# Antibody swaps against bacterial acyl carrier protein

The target was a bacterial acyl carrier protein: MSAELKLIDIIAEQLSVDKDKVVPQASFVDDLGADSLDLVELIMAMEEAFDIEIADEVAEKIVTVQDAINHVKSVAG

The starting antibody Fv, numbered sequentially along its heavy (H:) and light (L:) chains, was: VH: EVKLEESGGGLVQPGGSLKLSCAASGFTSDNFRDSWVRQTPDKRLELVAATRESKGEIYYPDSVKGRFTISRDRAKNTLYLQMSSLKSEDTAMYYCTRLVLGIDDQITYWGQGTLVTVSA VL: DIVMTQSQKFMSTSVGDRVTVTCKASQNIRNVLAWYQQKPGQSPKGLIYSATNRDSGVPDRFIGSGSGTDFTLTISNVQSGDLAEYFCQQLLSKSATFGAGTKLELK

Predicted starting complex, target first:
């Protein structure tokens, strides 16, 4: 399973949304209905799934699904 | 301005049942998480039920699972806790709490509490 | 469950002092920690949210610090009205567990 597909599954599960809505341009807050605690939970789920650490200042810049994809790709490589 | 007001506490015998209510008023945000938190006589605080209505998630700790049920009447803006098979260790002050999740803040509001005493 | 440990059950102090209440989480909770103040006969009241931010109306002598697992609440220039019990709570997991509390008393 690609890192992107794995991430989309995590996002859909953590935010309780259909995978169809988890598109790169979607904002977690505005489009997927995340609140501030959902975002922290999502960040920690990403850290666990990809065995990475995401610093607070980096996490603050993860606003869209594409931002999350970009970060996972940048550290995987 | 915002207010959480619990009611329904009282004296009940072991094995009995009781239903607590929490009326919420003055809140303008739809983005919140509600809980029941009890404070036992030794002053320890324990979450005993939590709900996230927007996502349908409900949590109970093992100490009350199967005996307590959290629910909500949205029309009345009222949160409930149905307690059954009550034990002496359930004796506590029961608080309703609302965690309001703003863009920049995460503020928890507490009601005044309602006392539940389980005694033969 | 995430265990929240407040190792100091009681702290004695005098008006004007500085005291530090500690809270340790059994695992990383980032900044998802609240502090509450409870005066005798009252319900708990919010004091600090997100580990470091004061609730509305909380004096600036209350300072929350920490992230991850180690958190502190520092009260500078202690007033008689600050004599209360202080609880921490993690709000990351569904269990939303509390510390056992630290009671601040006059010496």

All structures and binding effects described here were computed, not measured.

1. The first mutant modeled was H:L101I, and it appeared to enhance binding greatly. In CDR-H3, the isoleucine lay against target Asp35 and Leu37, just as the leucine had. Elsewhere, L:Arg30 picked up target Ile43, while H:Arg33 left Leu37 and H:Arg52 gave up its salt bridge to Asp38. These shifts did not readily explain so large a gain, though a β-branched side chain may have steadied the loop. This mutant became the baseline.

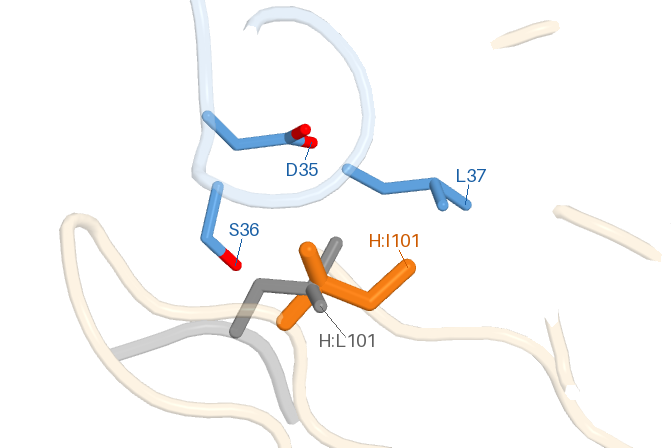
H:L101I beside target Asp35, Ser36 and Leu37, with the old side chain in gray, the new one in orange and target residues in blue. Only one of the repeated predictions is pictured each time, with dashes for its possible hydrogen bonds; some don't hold up in repeat predictions, and the text doesn't count them.

2. Relative to the baseline, H:I101L with L:V32L was predicted to bind far worse. H:Ile101 had rested on target Asp35 and Leu37, and L:Val32 in CDR-L1 on Val40, but the mutant could not be placed reliably on the target. Since the starting design had docked with H:Leu101, the longer side chain at L:32 was a plausible cause of the lost pose. Neither swap was kept.

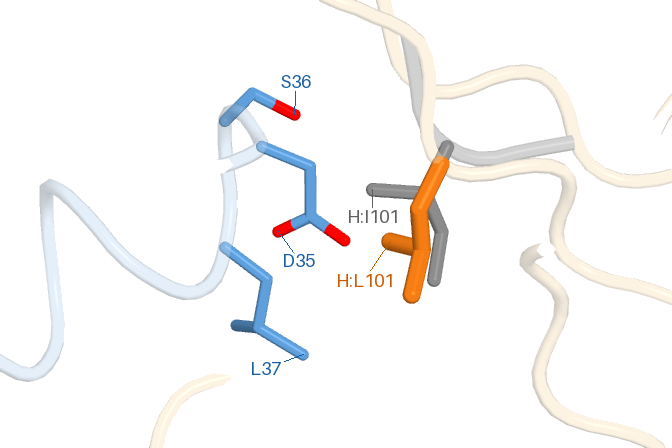
H:I101L with target Asp35, Ser36 and Leu37.

3. H:R52K against the baseline gave a large predicted advantage to the baseline. The CDR-H2 arginine had formed a salt bridge with target Asp35, whereas the lysine paired with Asp38 and Glu41. H:Arg33 engaged Asp35, Leu37 and Asp38, but H:Gly102 lost its hydrogen bonds to Ser36 and H:Ile103 came off Val29. Keeping the charge was apparently not enough, and arginine's broad guanidinium group may have held a register that suited CDR-H3. Arginine stayed.

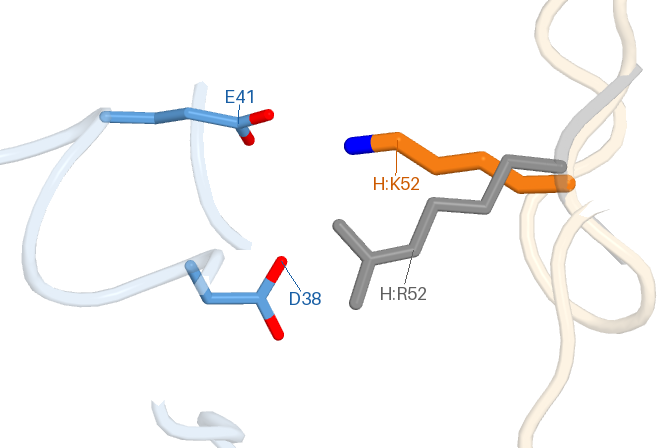
H:R52K with target Asp38 and Glu41, the old binder overlaid on the new pose.

4. H:D104I with L:A96G made predicted binding stronger. Position H:104 only grazed target Ser36 before and after, and L:96 in CDR-L3 had no lasting target contact as either residue. The gains came elsewhere, with H:Gln106 settling against Leu37 and L:Asn28 against Met44. Removing a carboxylate near an acidic target could have helped, as could a subtle reseating of the loops, but the two swaps were not tested separately. Both entered the baseline.

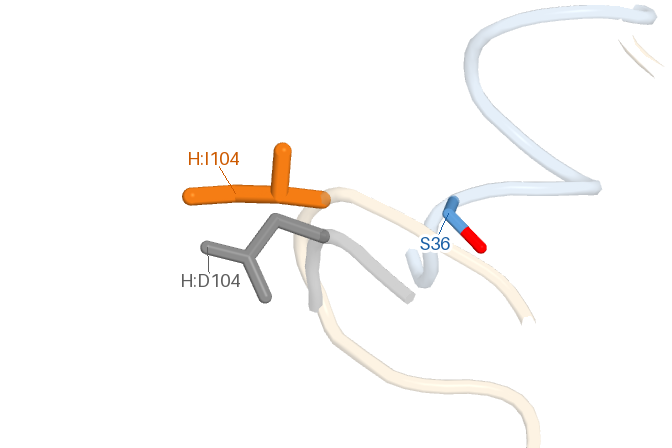
H:D104I with target Ser36.

5. The next mutant, L:D55E, appeared in the model to leave binding essentially unaffected. Neither aspartate nor glutamate at this CDR-L2 position touched the target consistently, so a slightly longer side chain of the same charge presumably had little to alter. The baseline was retained.

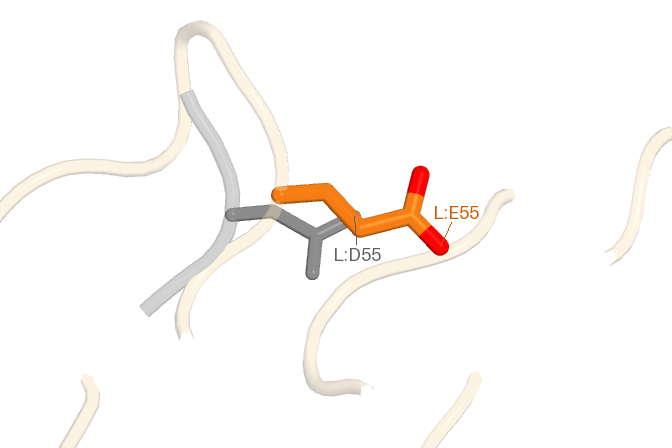
L:D55E, with no target residue near enough to be drawn.

6. Compared with the baseline, H:G102R was predicted to bind worse. The arginine preserved the hydrogen bonds that the glycine backbone had made with target Ser36, and H:Ile103 added a main-chain bond to the same residue. The contacts therefore did not explain the decline. The new side chain found no partner, and the loop may have preferred a conformation more accessible to glycine. The swap was dropped.

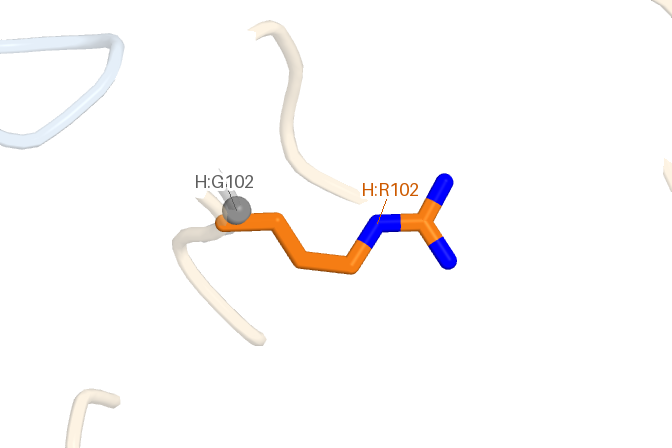
H:G102R, with no target residue close enough to be shown.

7. For H:Q106D with L:L92T, the prediction strongly favored the baseline. H:Gln106 had both hydrogen-bonded to target Ser36 and packed against Ser36 and Leu37, whereas aspartate kept only the hydrogen bonding. In CDR-L3, the threonine touched Val40 as well as the leucine's partner, Met44. New salt bridges joined H:Arg33 to Glu41 and H:Arg52 to Asp38, and H:Lys55 formed a backbone hydrogen bond with Ser16. However, H:Gly102 and H:Asp105 each lost backbone bonding to Ser36, and H:Ile103 left Val29. The extra ion pairs apparently could not make up for a loosened CDR-H3, although neither swap could be blamed individually. Both were discarded.

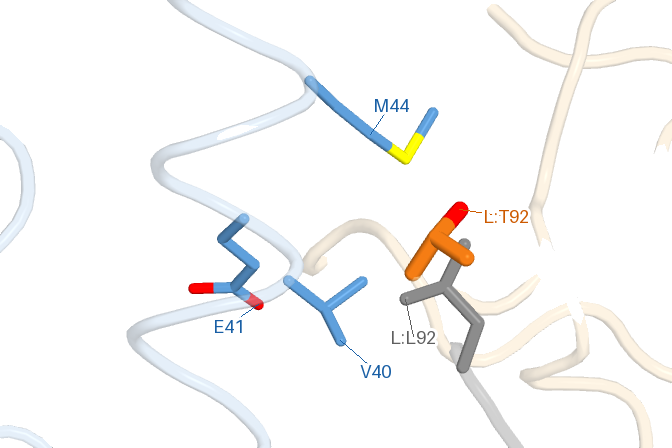
L:L92T with target Val40, Glu41 and Met44.

8. H:G102H with H:I103L made computed binding much weaker. The histidine maintained the backbone bonds to target Ser36, while the leucine still met Val29 and added a main-chain bond to Ser36. No lost contact accounted for the result. As with arginine, a side chain at H:102 may have strained the loop, but the loss of β-branching at H:103 could also have contributed. The baseline stood.

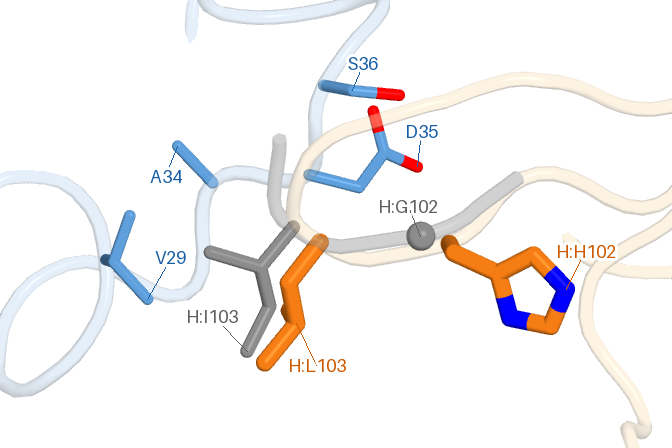
H:I103L and H:G102H with target Val29, Ala34, Asp35 and Ser36.

9. Modeling L:R30V suggested that it severely impaired binding. This CDR-L1 arginine had lain along the target's helical Val40, Ile43 and Met44, formed salt bridges with Glu47 and Asp56, and hydrogen-bonded to the backbone of Ile54. Valine reached only Val40 and Met44. L:Asn28 also lost Met44, though H:Ile103 gained a main-chain bond to Ser36. The site seemed to need a long aliphatic stem for the hydrophobic patch and a positive tip for the acids beyond it. Arginine was kept.

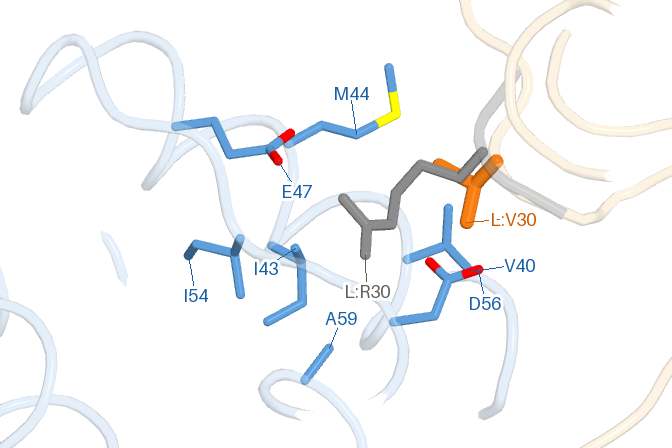
L:R30V with target Val40, Ile43, Met44, Glu47, Ile54, Asp56 and Ala59.

10. Relative to the baseline, H:I101G with H:G102D was expected to bind far worse. The packing of H:Ile101 on target Asp35 and Leu37 dwindled to a glancing contact with Asp35 and Ser36, and H:Asp102 merely brushed Ser36 where glycine had hydrogen-bonded. H:Arg33 took up Asp35, Leu37 and Asp38, but H:Asn31 lost Asp35, H:Lys55 lost Asp38 and H:Ile103 lost Val29. Stripping a hydrophobic side chain and adding a negative charge near the target's aspartates could each have unseated the loop. Neither swap went forward.

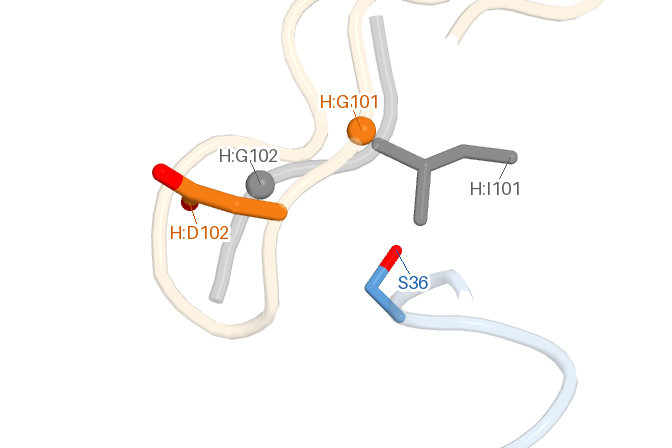
H:I101G and H:G102D with target Ser36, the old binder superimposed on the new pose.

11. H:K55N with H:Q106S left the baseline with a wide predicted advantage. The CDR-H2 lysine had paired with target Asp38, whereas the neutral asparagine made no stable contact. Serine at H:106 still hydrogen-bonded to Ser36 but, like aspartate before it, no longer packed against Ser36 and Leu37. The lost charge and the lost reach were both plausible costs, in unknown proportions. The baseline was unchanged.

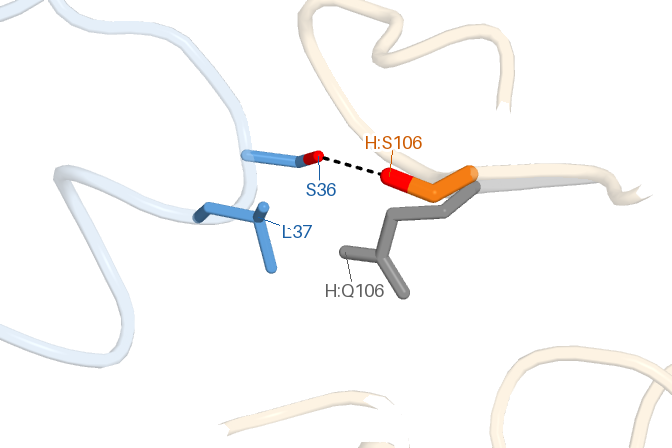
H:Q106S with target Ser36 and Leu37.

12. L:R30T made predicted binding far weaker. Like valine, threonine held on to target Val40 and Met44 but gave up Ile43, the salt bridges to Glu47 and Asp56, and the bond to the Ile54 backbone. L:Asn28 again slipped off Met44. A hydroxyl on a short side chain was apparently no substitute for arginine's length and charge, and the swap was set aside.

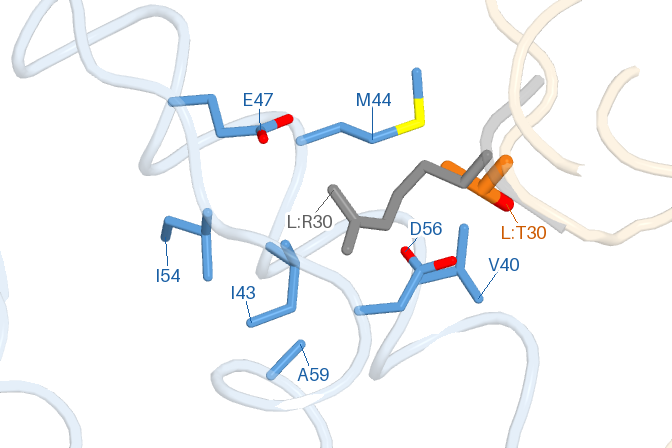
L:R30T with target Val40, Ile43, Met44, Glu47, Ile54, Asp56 and Ala59.

13. The modeled mutant L:V32A appeared to impair binding greatly. Valine had sat against target Val40, while alanine made no persistent contact. Together with the earlier leucine mutant, this suggested a snug hydrophobic site that alanine underfilled and leucine may have crowded. Valine remained.

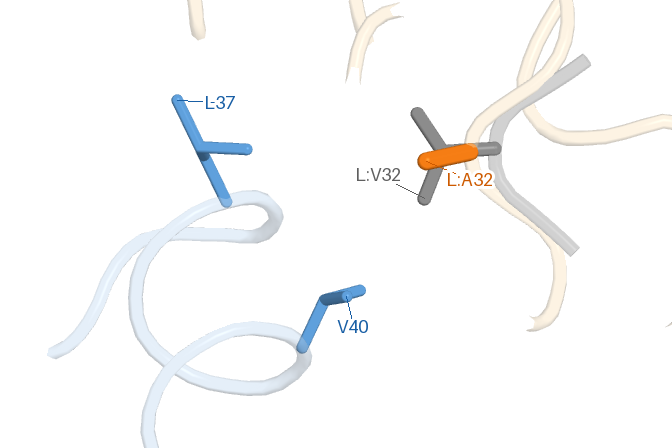
L:V32A with target Leu37 and Val40.

14. Against the baseline, L:R30Y was predicted to bind far worse. No trustworthy pose emerged, so there were no new contacts to compare with arginine's network from target Val40 across to Asp56. Tyrosine offered more reach than valine or threonine, but it shared their lack of positive charge, and its rigid ring may have fitted poorly. It was not adopted.

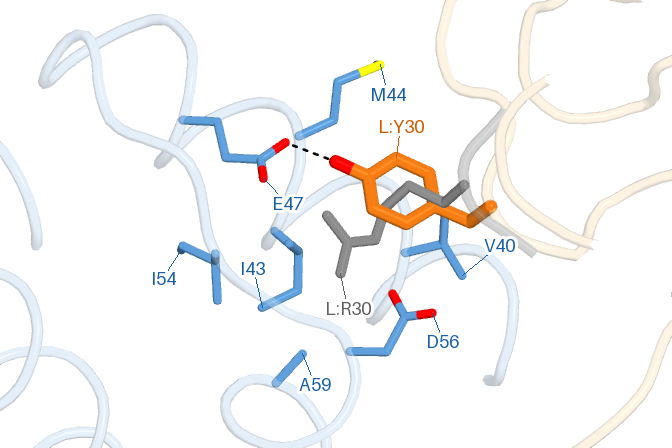
L:R30Y with target Val40, Ile43, Met44, Glu47, Ile54, Asp56 and Ala59.

15. For H:I101L with H:I103P, the predicted advantage went to the baseline. Leucine still lay on target Asp35 and Leu37, and proline kept Val29 while adding a main-chain bond to Ser36. However, H:Gln106 lost Leu37 and L:Asn28 lost Met44, suggesting a small shift across the interface. The result agreed with the earlier preference for isoleucine at H:101, which left proline's own effect uncertain. Neither swap was retained.

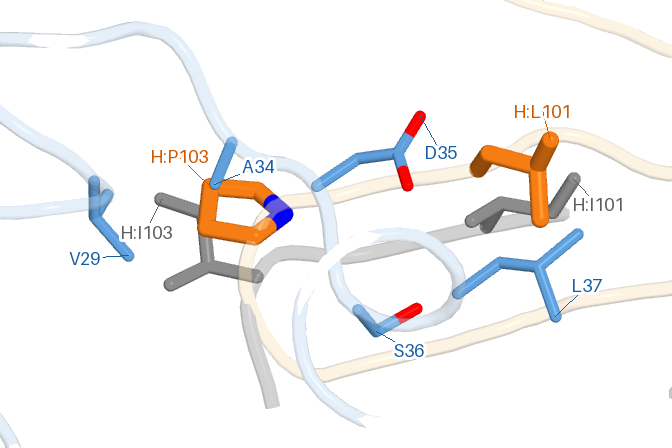
H:I103P and H:I101L with target Val29, Ala34, Asp35, Ser36 and Leu37.

The best design overall was the fourth mutant, carrying H:L101I, H:D104I and L:A96G. It had a confidently modeled interface and was predicted to bind far better than the starting antibody.

Its sequence was: VH: EVKLEESGGGLVQPGGSLKLSCAASGFTSDNFRDSWVRQTPDKRLELVAATRESKGEIYYPDSVKGRFTISRDRAKNTLYLQMSSLKSEDTAMYYCTRLVIGIIDQITYWGQGTLVTVSA VL: DIVMTQSQKFMSTSVGDRVTVTCKASQNIRNVLAWYQQKPGQSPKGLIYSATNRDSGVPDRFIGSGSGTDFTLTISNVQSGDLAEYFCQQLLSKSGTFGAGTKLELK

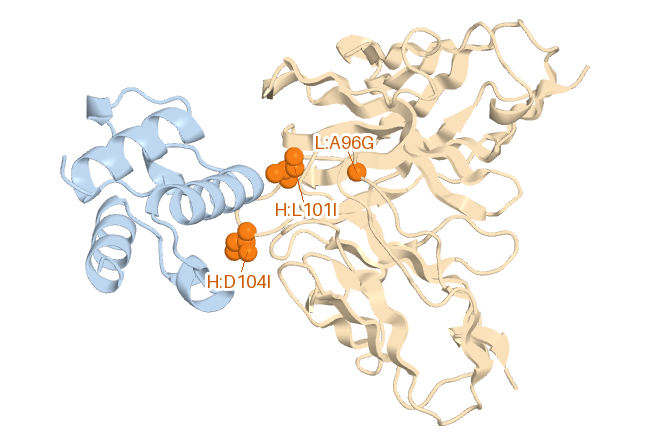
The final complex, with the target in pale blue, the binder in pale orange and side chains that differ from the start as orange spheres.

On this target, the predictions favored a close hydrophobic fit bordered by well-placed positive charges. In the light chain, that meant arginine at L:30, spanning target Val40, Ile43 and Met44 to reach Glu47 and Asp56, and valine at L:32 against Val40. L:Asn28 and L:Leu92 also covered Met44, and framework L:Ser67 hydrogen-bonded to Asp56.

In the heavy chain, they favored isoleucine at H:101 against target Asp35 and Leu37, glycine at H:102 with its backbone bonded to Ser36, and arginine at H:52 paired with Asp35. H:Ile103 on Val29, H:Gln106 on Ser36 and Leu37, and H:Lys55 on Asp38 also seemed worth preserving, although each was changed only alongside another swap. The same caution applied to the benefit of H:Ile104 and L:Gly96.

The predictions argued against uncharged residues at L:30, resizing L:Val32, lysine at H:52 and adding a side chain at H:102. New salt bridges elsewhere did not rescue any mutant whose CDR-H3 had loosened its hold on target Ser36 and Val29.